Engineer: A helical tryptophan sits in the middle of this site on the bacterial flagellar protein FlbT. The binder is a nanobody, numbered sequentially along its chain.

The target is: MALKIVLKPYERMIIGGAVVKNGSGKTEFFIENKPTLLREKDILSEKDADTLARKIYFTIQLMYIDPENLVNHHNTYWKLVQMIIEAAPSSLAIIDQISEALLGSRYYLALKVTRKLIEYEQEIIDRV

The starting design is: EVQLLESGGGLVQPGGSLRLSCAASGFTFSDYFMSWVRQAPGKGPEWVSGIITRVGTAYYADSVKGRFTISRDNSKNTLYLQMNSLRAEDTAVYYCARGVKVGNQPLFDYRGQGTLVTVSS

A model of the two together, with the target as the first chain:
Amino acid sequence: MALKIVLKPYERMIIGGAVVKNGSGKTEFFIENKPTLLREKDILSEKDADTLARKIYFTIQLMYIDPENLVNHHNTYWKLVQMIIEAAPSSLAIIDQISEALLGSRYYLALKVTRKLIEYEQEIIDRV
Amino acid sequence: EVQLLESGGGLVQPGGSLRLSCAASGFTFSDYFMSWVRQAPGKGPEWVSGIITRVGTAYYADSVKGRFTISRDNSKNTLYLQMNSLRAEDTAVYYCARGVKVGNQPLFDYRGQGTLVTVSS
Repeated sequence: MALKIVLKPYERMIIGGAVVKNGSGKTEFFIENKPTLLREKDILSEKDADTLARKIYFTIQLMYIDPENLVNHHNTYWKLVQMIIEAAPSSLAIIDQISEALLGSRYYLALKVTRKLIEYEQEIIDRV
Repeated sequence: EVQLLESGGGLVQPGGSLRLSCAASGFTFSDYFMSWVRQAPGKGPEWVSGIITRVGTAYYADSVKGRFTISRDNSKNTLYLQMNSLRAEDTAVYYCARGVKVGNQPLFDYRGQGTLVTVSS
């Protein structure tokens, strides 16, 4: 039942909408339920959000960690979605899955599916 | 200034149909997700349907799937809701909203004044 978390020095995680950054030493603790969380490898920084799909990922992260501005983040998401569909209409199926997850407030699922969009975007870029 | 003006509400018998319209102005309509939200007397707001305006992909609450159709005309900056097979429980004020839902709650930055739909025999 309990989830053991080990954080390296300065490692970040997101849990319950809070962005947590570890201090200078290794930290171990247990989470006694099964919450949605993002580990450092799942966190995209703003400077690394340099493609449309990555900007979508970053925007969904903001919905999770910055709910005070949730309506603005949704507006940004829908603008980005319209841009990526215009550039790559074949992405519509993946976008629909992401959008359904967001409409249900399932942010972790939305981020998980958005990784597929990022992979698909990279496949398009790698072609000729 | 953002303005959303609903029309097309009225009194209709169960099983009947109505078509709602929403004229939008003051923003780039095709940049936004647009929704219909309804509120029955004494109840909280309920998200009904939404649409990606540029491409036309539509989403529906389970309570209205198969009976309601959302659409838009981007050249007229107008949102539509075709309501068929109406039931007494569809009685509500229907609002056009620039927004979406989050979980069970509507989330929007602008909405109109609403148009009343009454379904009664």

Analyst: Every structure here, and every gain, loss or tie, is a computational estimate rather than a measurement. The binder's Phe33 and Ile52 meet that tryptophan, the target's Trp78, while CDR3 reaches the target's Leu70, His74 and Leu103.

Engineer: F33T replaces CDR1's Phe33, which rests on the target's Trp78. Is it expected to enhance or reduce affinity?

Analyst: It is expected to reduce it greatly. No reliable binding pose emerges. Threonine is probably too small and polar to replace a ring lying against tryptophan.

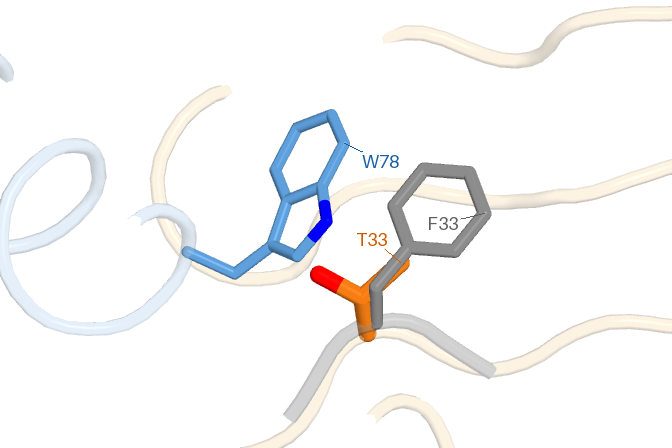
F33T is laid onto the earlier pose, with the old side chain gray, the new one orange and target Trp78 blue. In every panel, a dashed line is a polar contact in that particular model; the text follows the consensus of the predictions, so the two can differ.

Engineer: CDR2's Tyr59 hydrogen-bonds to the target's Asp96 and touches its Glu100 and Leu103. CDR3's Val102 touches target Leu70 and His74. Does Y59M/V102H hurt or help?

Analyst: It is predicted to hurt binding. Met59 keeps only Leu103, while His102 keeps Leu70 and trades His74 for a hydrogen bond to target Tyr107. Losing tyrosine's contacts may outweigh that gain, but neither change is isolated.

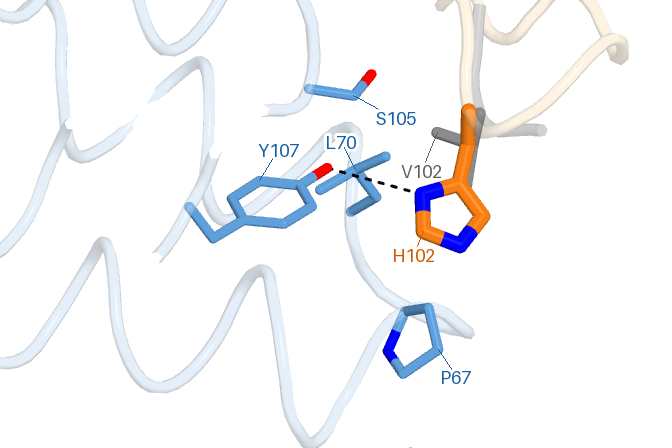
V102H is shown near target Leu70, Ser105 and Tyr107, with the old binder laid onto the new pose.

Engineer: CDR2's Ile52 lies against target Trp78 and Gln82, and CDR3's Phe108 grazes target Val71. Would I52L/F108Y bind any differently?

Analyst: Yes, much more strongly in the prediction, so it becomes the working design. Both positions keep their partners. Elsewhere, binder Asp31 gains a salt bridge to target Lys79, which binder Tyr32 stops pressing against, and the backbones of binder Thr53 and Val55 gain hydrogen bonds to Gln82. Leucine's different branching may let CDR2 settle better, though the credit belongs to the pair.

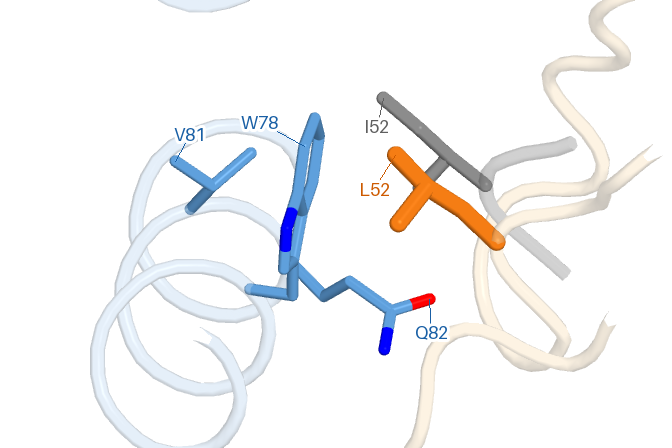
I52L is shown with target Trp78, Val81 and Gln82.

Engineer: The binder's Val102 now touches target His74 and Ser105. Should V102D be considered a downgrade from the working design?

Analyst: Yes, a large predicted downgrade, with no dependable pose. Partly burying a charge where valine sits is probably costly.

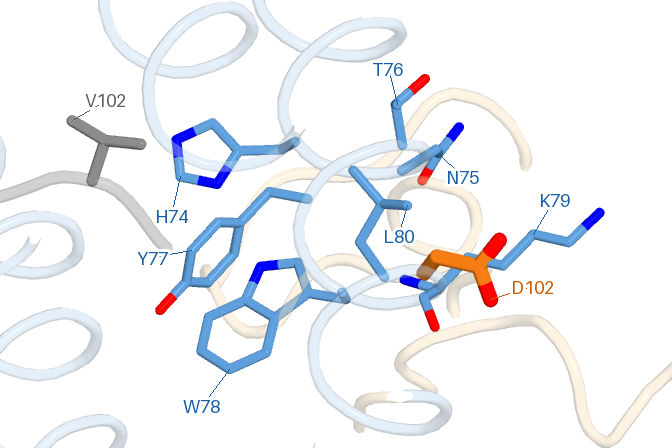
V102D is laid onto the earlier pose, with target residues including His74 and Trp78.

Engineer: CDR2's Arg54 touches target Gln82 and Glu86, and its backbone hydrogen-bonds to Gln82. CDR3's Gly103 bonds backbone to backbone with target Leu103. Does R54Q/G103F reduce affinity?

Analyst: Yes, computed affinity falls sharply, and the binder's placement becomes uncertain. Glutamine removes a positive charge near Glu86, and phenylalanine may crowd or strain the loop. Either could be responsible.

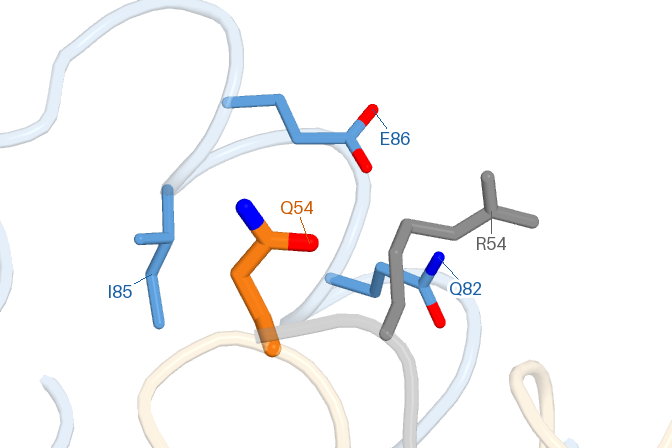
R54Q is shown with target Gln82, Ile85 and Glu86.

Engineer: L52Q puts an amide where binder Leu52 meets target Trp78 and Gln82. Should we expect higher or lower affinity?

Analyst: The prediction is lower. Gln52 keeps only Trp78. The binder gains contacts, including a salt bridge from Arg54 to target Glu86, but loses its Asp31 salt bridge and the backbone bonds from Thr53 and Arg54 to Gln82. A polar side chain here probably seats the loop less well.

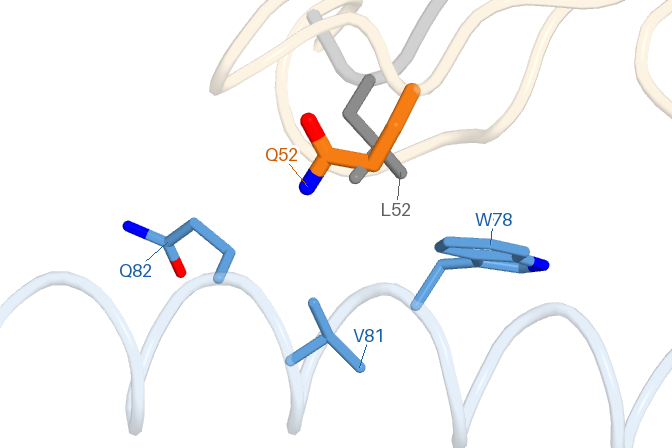
L52Q is shown with target Trp78, Val81 and Gln82.

Engineer: R54I/G103V replaces the binder's arginine beside target Gln82 and Glu86, and its glycine bonded to target Leu103. Say whether that hurts or helps.

Analyst: It hurts predicted binding badly, leaving no trustworthy pose. Both new side chains branch close to the backbone and may distort their loops, but their effects cannot be separated.

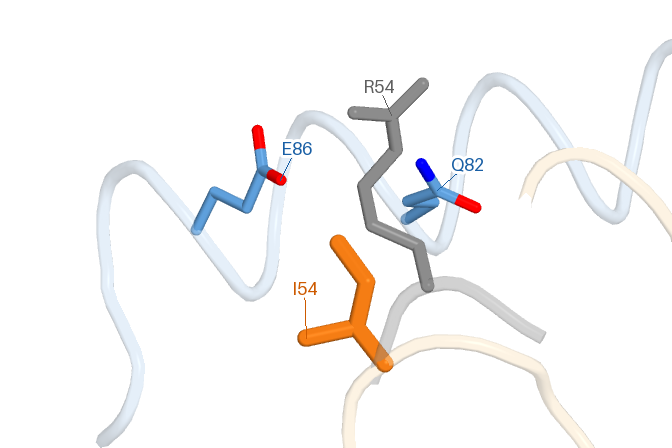
R54I is shown with target Gln82 and Glu86.

Engineer: L52F/V102L enlarges binder Leu52, against target Trp78 and Gln82, and binder Val102, against target His74 and Ser105. Would binding differ?

Analyst: Yes, it is modelled as far weaker, without a convincing complex. Both positions stay hydrophobic, which suggests that size or shape matters for at least one.

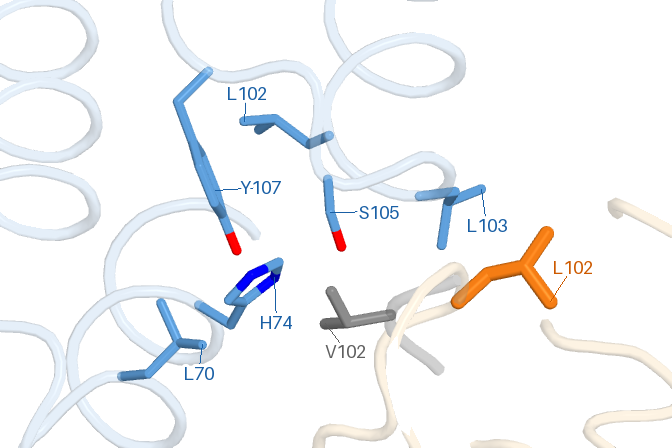
V102L is shown with target Leu70, His74, Leu103 and Ser105.

Engineer: R54K/V102T keeps the binder's charge beside target Gln82 and Glu86, and its branched shape beside target His74 and Ser105. Is this variant a downgrade?

Analyst: Yes, a steep one by prediction. Lys54 forms a salt bridge with Glu86 and Thr102 hydrogen-bonds to Ser105, but both lose their packing. The binder's Ser30 and Thr53 also lose backbone bonds to Gln82, and its Asp31 salt bridge goes. The new polar contacts apparently cannot offset a poorer fit.

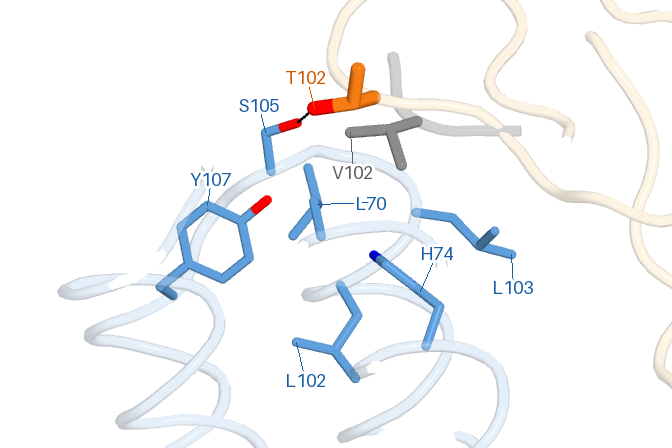
V102T is shown with target Leu70, His74, Leu103 and Ser105.

Engineer: CDR2's Val55 lies against target Gln82 and Ile85, with a backbone hydrogen bond to Gln82. Does V55N reduce affinity?

Analyst: Yes, predicted affinity drops heavily, and no clear pose remains. Asparagine offers the same backbone groups, so the likely trouble is its polar side chain beside hydrophobic Ile85.

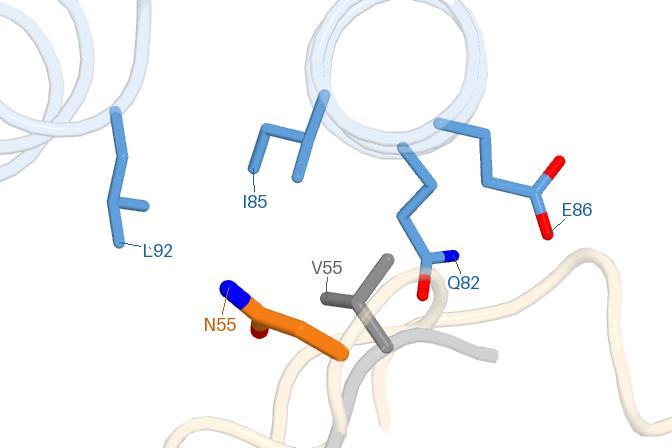
V55N is laid onto the earlier pose near target Gln82, Ile85, Glu86 and Leu92.

Engineer: L52E makes binder position 52, against target Trp78 and Gln82, acidic. Is that expected to enhance or reduce affinity?

Analyst: It is expected to reduce it greatly, with no reliable placement. Glutamate fares worse than the similarly shaped glutamine, suggesting that burying a charge adds to the cost of polarity.

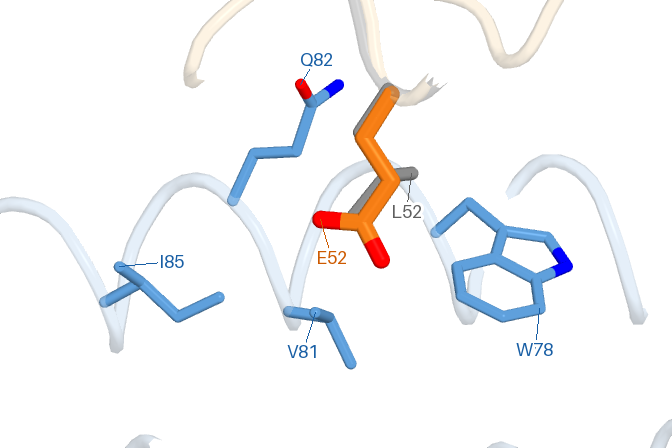
L52E is laid onto the earlier pose near target Trp78, Val81, Gln82 and Ile85.

Engineer: In the working design, binder Tyr59 touches just the target's Leu103. Does Y59L hurt or help?

Analyst: It severely hurts computed binding, and the pose is unresolved. That contact alone does not explain so large a loss, though leucine may lack the ring's reach and flat surface.

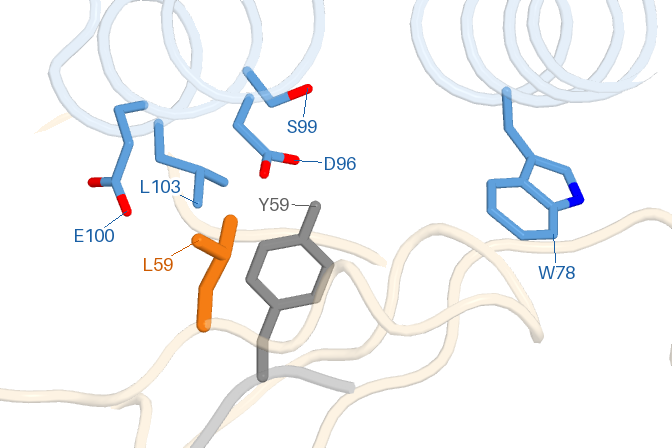
Y59L is shown with target Asp96, Ser99, Glu100 and Leu103.

Engineer: CDR3's Lys101 leans on target Leu103. Would K101V bind any differently?

Analyst: Yes, it is predicted to bind more strongly, and it becomes the working design. Val101 itself makes no consistent target contact. The binder's Tyr32, framework Trp47 and Leu52 gain contacts with target Lys79, Leu103 and Val81 respectively. Meanwhile binder Asp31 leaves Lys79, and binder Val100 leaves target His74. The benefit looks indirect, perhaps through a reshaped CDR3.

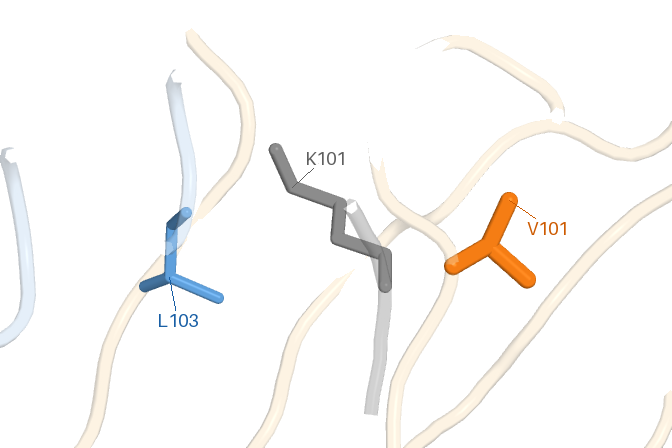
K101V is shown with target Leu103.

Engineer: Binder Phe33 touches target Trp78, and binder Leu52 now touches target Trp78, Val81 and Gln82. Should F33V/L52P count as a downgrade?

Analyst: Yes, a major predicted downgrade, lacking a credible pose. Both changes shrink the surface offered to Trp78, and proline may also distort the backbone.

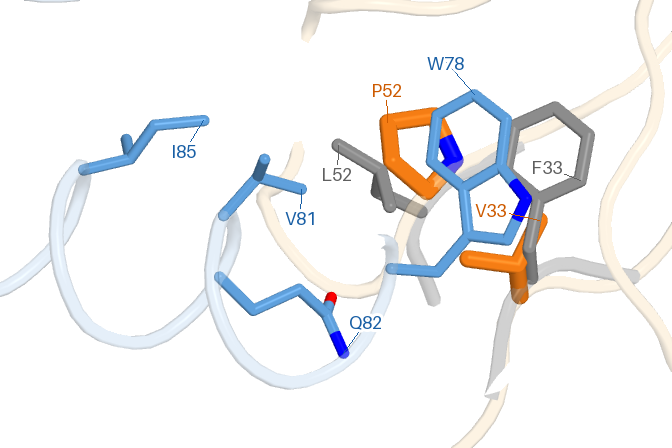
F33V/L52P is laid onto the earlier pose near target Trp78, Val81, Gln82 and Ile85.

Engineer: In CDR1, Ser30's backbone hydrogen-bonds to target Gln82, and Tyr32 rests on target Lys79. Does S30T/Y32F reduce affinity?

Analyst: No, predicted affinity seems steady, and the working design stays. Thr30 keeps the backbone bond, Phe32 shifts to target Asn75, and binder Val100 loses contact with target Trp78 and Leu103. These conservative changes probably preserve enough of the fit.

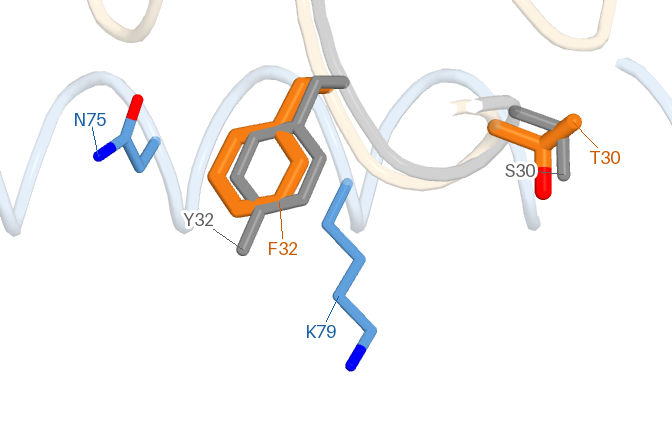
S30T/Y32F is shown with target Asn75 and Lys79.

Engineer: Which design comes out best overall?

Analyst: I52L/K101V/F108Y, which has a confidently modelled interface and is predicted to bind far better than the start.

Its sequence is: EVQLLESGGGLVQPGGSLRLSCAASGFTFSDYFMSWVRQAPGKGPEWVSGILTRVGTAYYADSVKGRFTISRDNSKNTLYLQMNSLRAEDTAVYYCARGVVVGNQPLYDYRGQGTLVTVSS

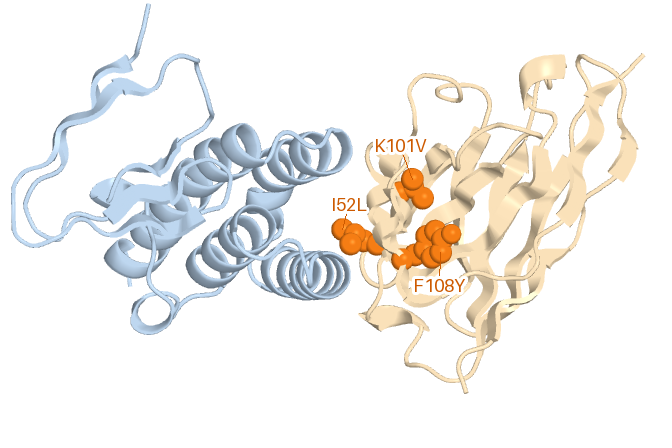
The whole final complex shows the target in pale blue, the binder in pale orange and the changed side chains as orange spheres.

Engineer: What does this target want from a binder?

Analyst: The predictions favor hydrophobic cover for target Trp78, from an aromatic ring at binder position 33 and leucine at 52. They favor surrounding target Gln82 with backbone hydrogen bonds from binder positions 30, 53, 54 and 55, with valine at 55 against target Ile85. Tyrosine at binder 59 reaches target Asp96 and Leu103, and valine suits both 101 and 102 in CDR3.

The binder's Arg54, facing target Glu86, and its Gly103 and Tyr108 seem worth keeping, although that evidence comes only from paired changes. Its positions 30 and 32 tolerate a conservative pair of swaps. The predictions argue against polar side chains at binder 52 and 55, negative charge at 52 and 102, enlarging those two together, and removing the rings at 33 and 59.